# Antibody Fv design against a bacterial LysR-type HTH domain protein

Target, a bacterial HTH lysR-type domain-containing protein: MEGLEIHCKVWLEREGKVVFGRGRLELLKGIQEYGSLAETARHLGMSYRAAWGRLKSSEDRLGLKLVEKVAGRGRGQRLNLTPLSQKLLQAFEELEQELTALLAARKARFDQHLDSLNNPIC

Starting Fv: VH: EVQLQQSGAELVRAGSSVKMSCKASGYTSTNFTINWVKQRPGQGLEWIGYIRVKYGWTKYNEKFKGKTTLTVDKSSSTAYMQLRSLTSEDSAVYFCARLDLSSPTLALDYWGQGTTLTVSS VL: DIQMTQTTSSLSASLGDRVTISCRASQDIIEFLNWYQQKPDGTVKLLIYYASSLQSGVPSRFSGSGSGTDYSLTISNLEQEDIATYFCQQSFLYPWTFGGGTKLEIK

This is the structural model for those sequences.
Amino acid sequence: MEGLEIHCKVWLEREGKVVFGRGRLELLKGIQEYGSLAETARHLGMSYRAAWGRLKSSEDRLGLKLVEKVAGRGRGQRLNLTPLSQKLLQAFEELEQELTALLAARKARFDQHLDSLNNPIC
Amino acid sequence: EVQLQQSGAELVRAGSSVKMSCKASGYTSTNFTINWVKQRPGQGLEWIGYIRVKYGWTKYNEKFKGKTTLTVDKSSSTAYMQLRSLTSEDSAVYFCARLDLSSPTLALDYWGQGTTLTVSS
Amino acid sequence: DIQMTQTTSSLSASLGDRVTISCRASQDIIEFLNWYQQKPDGTVKLLIYYASSLQSGVPSRFSGSGSGTDYSLTISNLEQEDIATYFCQQSFLYPWTFGGGTKLEIK
């Protein structure tokens, strides 16, 4: 099937509730890059309240802090990822990379099934 | 045209430390890791670890965790590997190689030319 | 750690020959297997990824196959520039590990 692509979503749950997934991954990446939840929310096109709510819910469901305030050089304060959240991002990124590679490699098998549907009897 | 340029050969005394570099150029984004690989003369290859260029995240082969430190200068896309407490077992050629996170290959697609380290007693 | 074994350490062949280099993993690696070429000057390049996918810019005389624990690299119509050492590498589990290499020489 020409032009079709296989994609997947993966997320972590605890006790039936979402703990972590692609959206929270992007939120934490932005915090590491910009040092600010507000700036990250702006770049992701979401309200500050929505960003805060997602961060808080993950922290509550994990029972752990994912970000911490750190004194910045010169003026102002900066948000950094905790060591735990850095390891979580790294592990999740590795998982997504492995799944993406597997799906790309297995697409030919999927296309064979679709070709059979186009030619059910020969 | 992605290129990885490594620093020159090193001759150092046992017990000292050395820091070698790997400068990436020709890429369109920094969405990649730099991986380090050791090759002793006439031997196979050993994966040492990687560093995520954009974020500085590292992963180490446990065999090398006490021996090596990986860092990166994000502004120049230059990765560094420091080896400490050098012994003759550390004499080898060390390669850096790229894993492109924007590609579904899960393979090291570009390699540096290698840095030869000789540790003298 | 996953052990990768290339039992043939060196191999001699004539120009135009078809050669096959084998690689075995100590466990199923689900085709997460790459092949690299190291030229005599020490330069390394990727040939094959995910067991059988040809890297861009690599001549079509190179091919890979295998599944489970057993994999191979085939070079058809051997050319002088193919003098090199060939390494397999698994990317299924960290730490990533390499085979011991197979040195290919032209008679």
């Amino acid at each position: 099937m020409e032009g079709l692509e296989i994609h997947c979503k993966v997320w972590l749950e605890r006790e039936g509730k979402v703990v972590f997934g692609r959206g929270r991954l992007e939120l934490l990446k932005g915090i590491q890059e910009y040092g600010s939840l507000a700036e990250t929310a702006r770049h992701l096109g979401m309200s500050y309240r929505a960003a805060w709510g997602r961060l808080k819910s993950s922290e509550d469901r994990l029972g752990l802090k994912l970000v911490e305030k750190v004194a910045g050089r010169g003026r102002g304060q900066r948000l950094n990822l905790t060591p735990l959240s850095q390891k979580l991002l790294q592990a999740f990124e590795e998982l997504e990379q492995e799944l993406t590679a597997l799906l790309a490699a297995r697409k030919a098998r999927f296309d064979q099934h679709l070709d059979s549907l186009n030619n059910p009897i020969c | 045209e992605v290129q990885l340029q490594q620093s020159g050969a090193e001759l150092v005394r046992a017990g000292s430390s050395v820091k070698m570099s790997c400068k990436a150029s020709g890429y369109t984004s920094t969405n990649f890791t730099i991986n380090w690989v050791k090759q002793r003369p006439g031997q196979g290859l050993e994966w040492i670890g990687y560093i995520r260029v954009k974020y500085g995240w590292t992963k180490y082969n446990e065999k090398f965790k006490g021996k090596t430190t990986l860092t990166v200068d994000k502004s120049s896309s230059t990765a560094y590997m420091q080896l400490r407490s050098l012994t003759s077992e550390d004499s080898a050629v060390y390669f850096c190689a790229r894993l492109d996170l924007s590609s579904p290959t899960l393979a090291l697609d570009y390699w540096g030319q290698g840095t030869t380290l000789t540790v003298s007693s | 750690d996953i052990q990768m074994t290339q039992t043939t350490s060196s191999l001699s062949a004539s120009l135009g020959d078809r050669v096959t280099i084998s690689c075995r993993a100590s466990q199923d690696i689900i085709e997460f297997l790459n092949w690299y070429q190291q030229k005599p000057d020490g330069t390394v390049k990727l040939l094959i990824y995910y067991a059988s996918s040809l890297q861009s810019g690599v001549p079509s005389r190179f091919s890979g196959s295998g599944s489970g624990t057993d994999y191979s690299l085939t070079i058809s119509n051997l050319e002088q520039e193919d003098i090199a050492t060939y390494f397999c590498q698994q990317s299924f589990l960290y730490p990533w590990t390499f085979g011991g290499g197979t040195k290919l020489e032209i008679k």

The site is helical and takes in K29, Q32, E33 and a long stretch from Q86 to R106. Antibody residues carry H: for heavy or L: for light, target residues have no prefix, and numbering is sequential along each chain. CDR-H2 faces the polar end around E33, Q90 and E93, CDR-H3 lies over Q97 to A104, and the light chain reaches E94, L102, A105 and R106.

All structures and binding outcomes here come from computation, not experiment. Each mutant is compared with the parent sequence, the best design up to that point.

Mutant 1. Let's talk about H:L101->I, L:I30->H and L:Y50->I, which together are predicted to help binding. In CDR-H3, H:I101 rests against E93, where the leucine lay on Q97. In CDR-L1, L:H30 grazes L102 as well as R106. In CDR-L2, L:I50 keeps the tyrosine's contact with A105, while L:F32 gains one with A101. A compact aliphatic side chain may suit this alanine-rich surface, but no single change can be credited. All three enter the parent sequence.

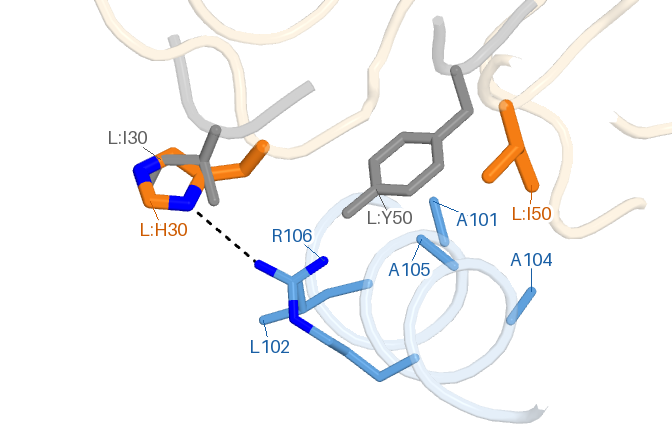
L:Y50->I and L:I30->H beside A101, L102, A105 and R106, with old side chains gray, new ones orange and target residues blue. Only one of the repeated predictions is pictured each time, with dashes for its possible hydrogen bonds; only those that persist from model to model count as bonds in the text.

Mutant 2. For H:Y50->S, H:R52->L and H:Y55->E, the model expects binding to fall sharply. In the parent, H:Y50 hydrogen-bonds to Q90 and E94, H:R52 forms a salt bridge with E93, and H:Y55 lies against K29 and Q32. The mutant cannot be placed reliably. Losing two rings and a positive charge from CDR-H2 plausibly strips away too much support.

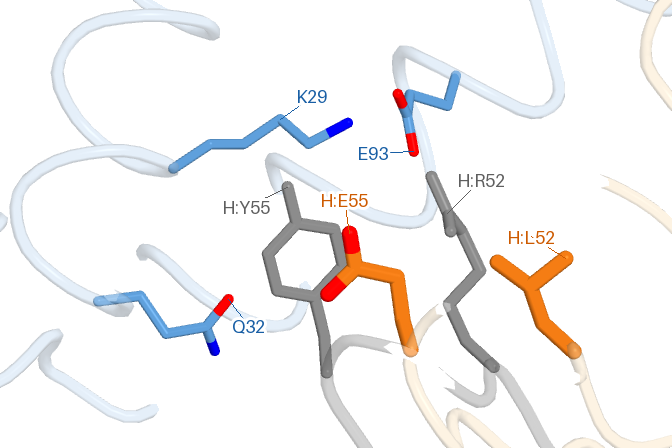
H:Y55->E and H:R52->L with K29, Q32 and E93.

Mutant 3. What H:R52->G, H:I101->H and L:Y94->R are predicted to do to binding is weaken it greatly. The original residues all meet the acidic pair: H:R52 and H:I101 at E93, and L:Y94 of CDR-L3 at E94. No dependable pose emerges, so the new arginine evidently fails to make up for what is lost.

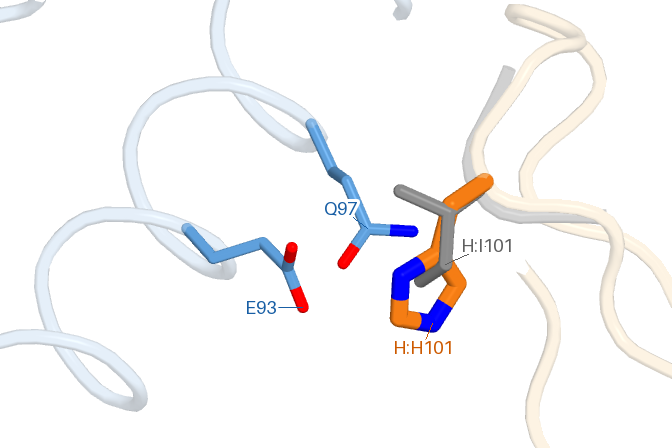
H:I101->H overlaid on the parent's pose, near E93 and Q97.

Mutant 4. Taken together, H:L99->V, L:H30->F and L:E31->L hurt predicted binding. H:99 only brushes Q97 either way, and L:F30 keeps a faint contact with L102 but leaves R106. L:L31 settles against A105, giving up the glutamate's salt bridge to R106. That trade of a charge pair for a hydrophobic contact is the likeliest cost.

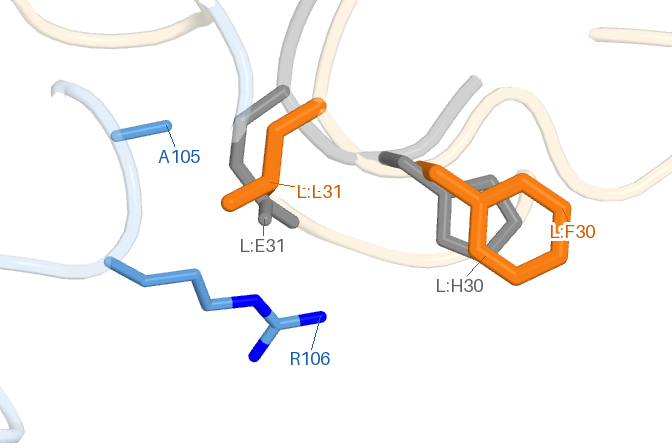
L:E31->L and L:H30->F with A105 and R106.

Mutant 5. For H:R52->S alone, the model expects binding to drop steeply. Arginine pairs with E93, despite sitting near the like-charged K29, whereas serine makes no consistent contact. The H:K54 salt bridge to E33 also goes, as do H:Y55's packing and H:W57's hydrogen bond with Q32. The arginine therefore seems to hold much of CDR-H2 against the target.

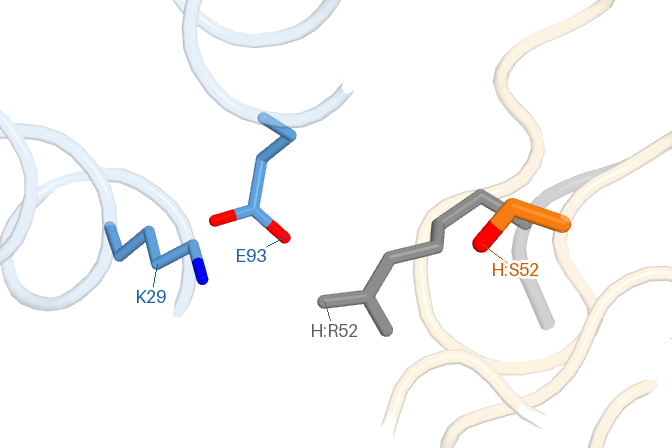
H:R52->S with K29 and E93.

Mutant 6. What H:T58->W does to predicted binding is weaken it severely. This CDR-H2 threonine makes a backbone hydrogen bond to Q90, and the mutant has no trustworthy pose. Tryptophan could in principle keep a backbone bond, so its bulk may be disturbing the loop's fit.

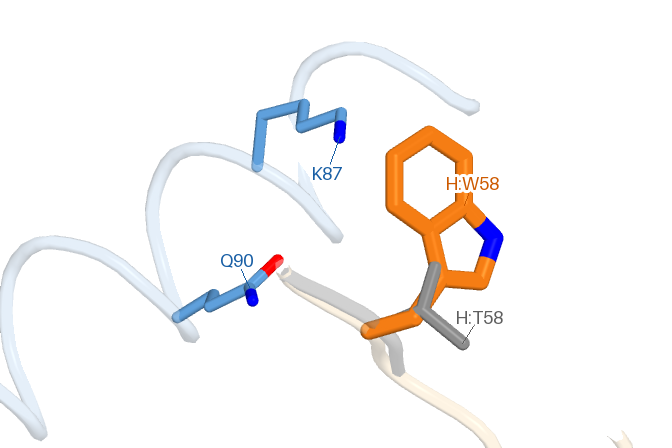
H:T58->W overlaid on the parent's pose, near K87 and Q90.

Mutant 7. Let's talk about L:F32->I, which is predicted to help binding. Isoleucine covers A101 and L102 just as phenylalanine does, and L:H30 now packs properly against L102. The smaller branched side chain may let CDR-L1 sit closer to the helix. The gain comes even though H:W57 loses its hydrogen bond to Q32 and H:P104 loosens from T100. This change joins the parent sequence.

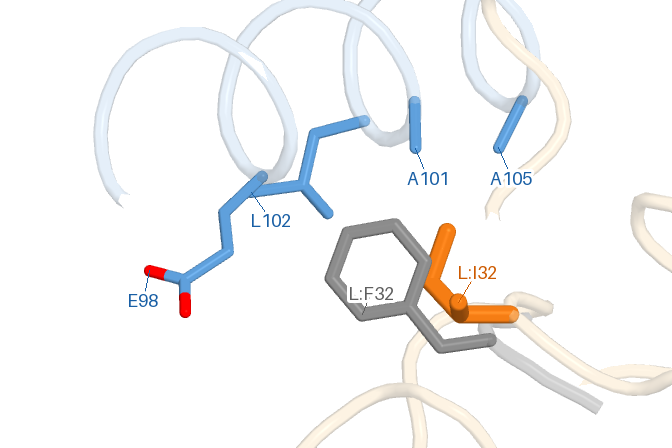
L:F32->I with E98, A101, L102 and A105.

Mutant 8. For L:H30->Q, the model expects binding to hold roughly level. Both residues lie against L102 and hydrogen-bond to R106, which suggests that either mid-sized polar side chain can do the job. The parent sequence keeps histidine.

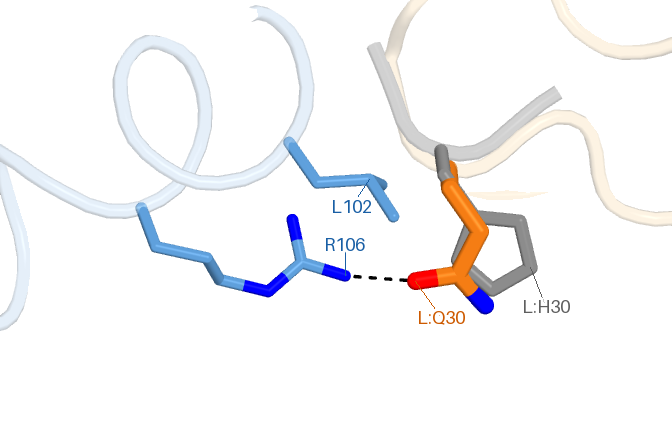
L:H30->Q with L102 and R106.

Mutant 9. What H:R52->Y, H:T58->V and H:L106->S are expected to do to binding is weaken it. H:Y52 still touches E93 but cannot form a salt bridge. H:V58, similar in shape to threonine, retains the backbone bond to Q90. H:S106 only skims Q97 and A101, where the CDR-H3 leucine covers both plus E98. H:I101 also comes off E93, and L:Y94 off E94. Lost charge and thinner packing probably share the blame.

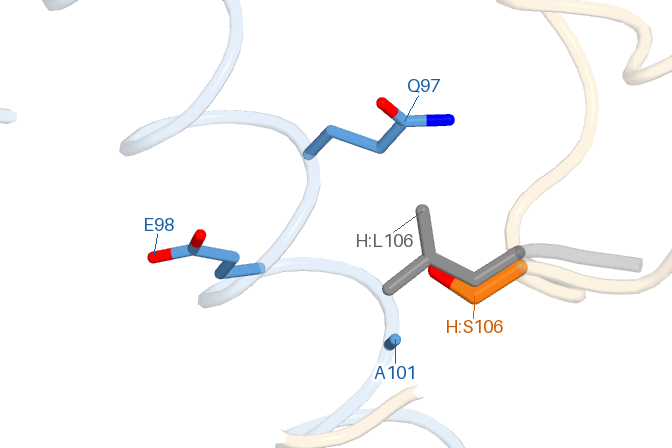
H:L106->S with Q97, E98 and A101.

Mutant 10. The combination H:Y55->V, H:T58->H and H:I101->T is predicted to hurt binding badly. It shrinks the side chain over K29 and Q32, puts a ring beside Q90, and makes the packing partner of E93 smaller and more polar. No reliable pose results. The outcome fits a dislike of bulk at H:58, although any of the three could contribute.

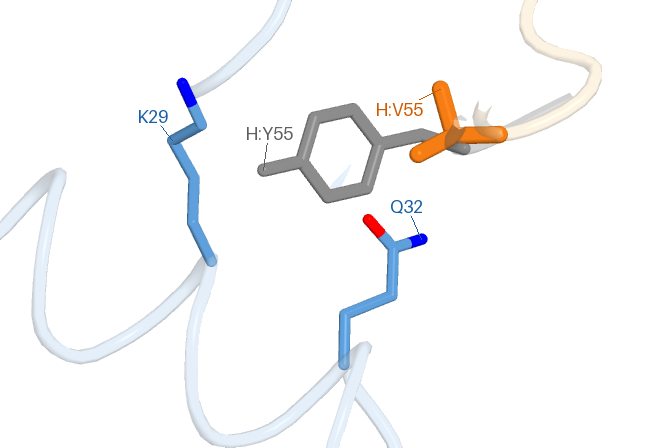
H:Y55->V with K29 and Q32.

Mutant 11. For H:Y50->F, H:Y55->H and L:Y94->L, the model expects binding to fall a long way. Phenylalanine lacks the hydroxyl suited to bonding with Q90 and E94, while histidine and leucine offer less surface to K29, Q32 and E94. With no credible placement of the mutant, the value of each tyrosine stays unresolved.

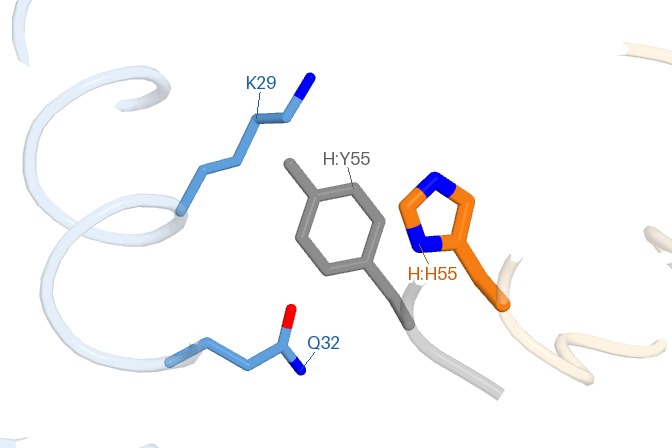
H:Y55->H with K29 and Q32.

Mutant 12. What H:R52->D, H:I101->L and L:I32->F do to computed binding is weaken it greatly. Two changes restore starting residues. H:L101 returns to Q97, with a backbone hydrogen bond, and L:F32 covers A101 and L102 while L:H30 loses its packing on L102. H:P104 regains T100 and A104. H:D52 finds no stable partner and puts a negative charge near E93, probably adding to the cost of undoing earlier changes.

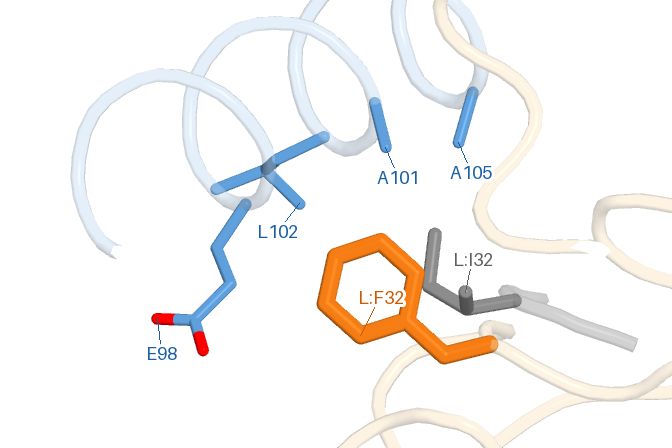
L:I32->F with E98, A101, L102 and A105.

Mutant 13. Let's talk about H:P104->L, L:H30->E and L:I32->M, which are predicted to hurt binding heavily. In the parent, the proline just grazes T100, A101 and A104, while the two light-chain residues share L102. The mutant has no dependable pose, even though glutamate might have paired with R106. Replacing proline could reshape CDR-H3, but the contacts do not settle the cause.

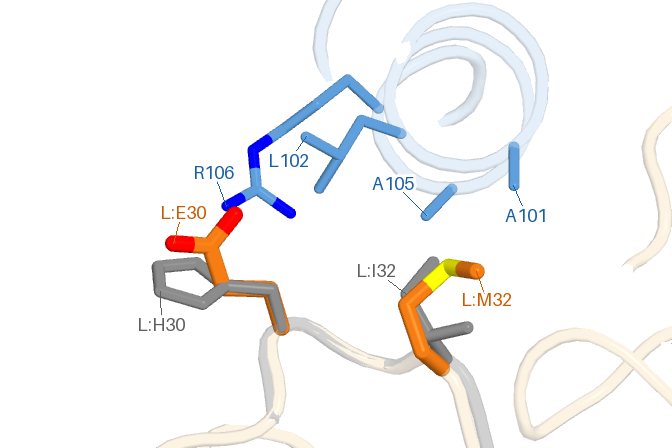
L:H30->E and L:I32->M overlaid on the parent's pose, near A101, L102, A105 and R106.

Mutant 14. For H:W57->F, H:K59->R and L:Y94->D, the model expects binding to decline sharply. In the parent, H:W57 spans L89 and Q90, H:K59 forms a salt bridge with E94, and L:Y94 leans on that same glutamate. The complex cannot be modelled with confidence. The heavy-chain changes are chemically conservative, so aspartate beside E94 is a natural suspect, though it is not tested alone.

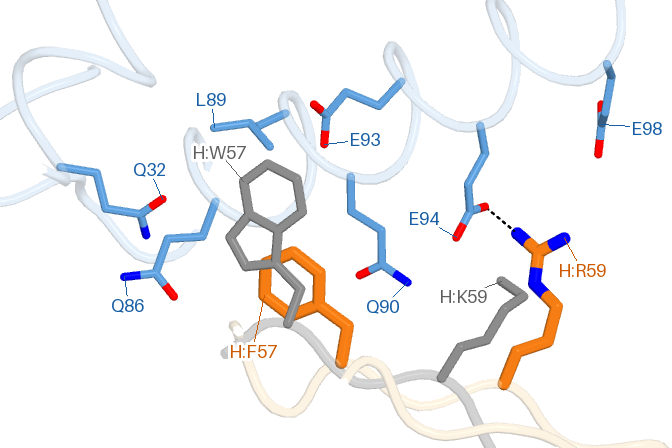
H:W57->F and H:K59->R with Q32, L89, Q90, E93 and E94.

Mutant 15. What H:P104->F, L:E31->W and L:I32->M are predicted to do to binding is weaken it markedly. H:F104 presses on Q97 and T100, L:W31 on A105 and R106, and L:M32 on E98 as well as A101 and L102. H:I101 also picks up Q97. As in mutant 4, however, the salt bridge to R106 is gone, and the added packing apparently does not compensate.

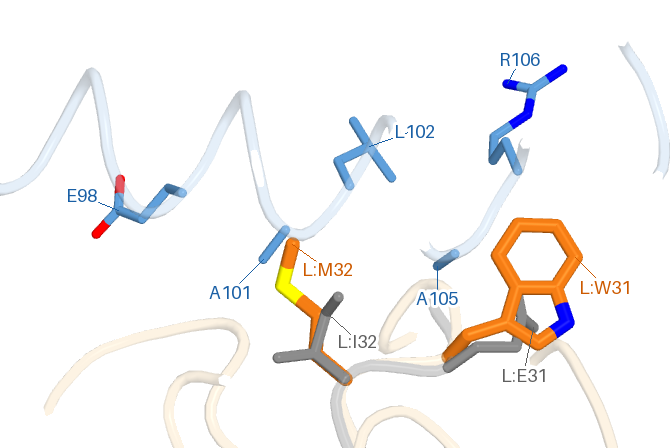
L:I32->M and L:E31->W with E98, A101, L102, A105 and R106.

The best design is mutant 7, carrying H:L101->I, L:I30->H, L:Y50->I and L:F32->I. Its predicted binding is far better than that of the starting Fv, and its modelled interface is moderately confident.

Final Fv: VH: EVQLQQSGAELVRAGSSVKMSCKASGYTSTNFTINWVKQRPGQGLEWIGYIRVKYGWTKYNEKFKGKTTLTVDKSSSTAYMQLRSLTSEDSAVYFCARLDISSPTLALDYWGQGTTLTVSS VL: DIQMTQTTSSLSASLGDRVTISCRASQDIHEILNWYQQKPDGTVKLLIYIASSLQSGVPSRFSGSGSGTDYSLTISNLEQEDIATYFCQQSFLYPWTFGGGTKLEIK

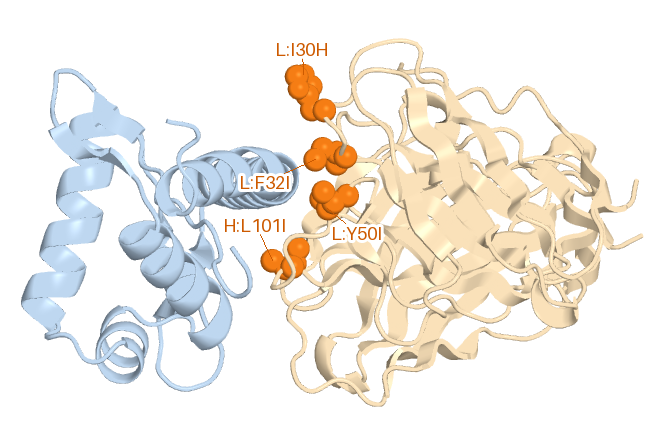
The whole final complex, with the target pale blue, the binder pale orange and side chains that differ from the start as orange spheres.

Against this target, the predictions favor complementary charges at both ends of the site. H:R52 against E93 has the most direct support, alongside H:K54 against E33, H:K59 against E94 and L:E31 against R106. They also favor keeping the aromatics H:Y50, H:Y55, H:W57 and L:Y94 around K29, Q32, L89, Q90 and E94, although these are only changed in groups.

Along the helix, the preferred side chains are aliphatic: L:I32 on A101 and L102, L:I50 on the alanines, H:L106 on Q97 to A101, and H:I101 on E93. L:30 accepts histidine or glutamine, which can both pack and hydrogen-bond. The predictions argue against replacing H:R52, putting a large ring at H:58, adding acidic residues near E93 and E94, or trading the R106 salt bridge for hydrophobic bulk.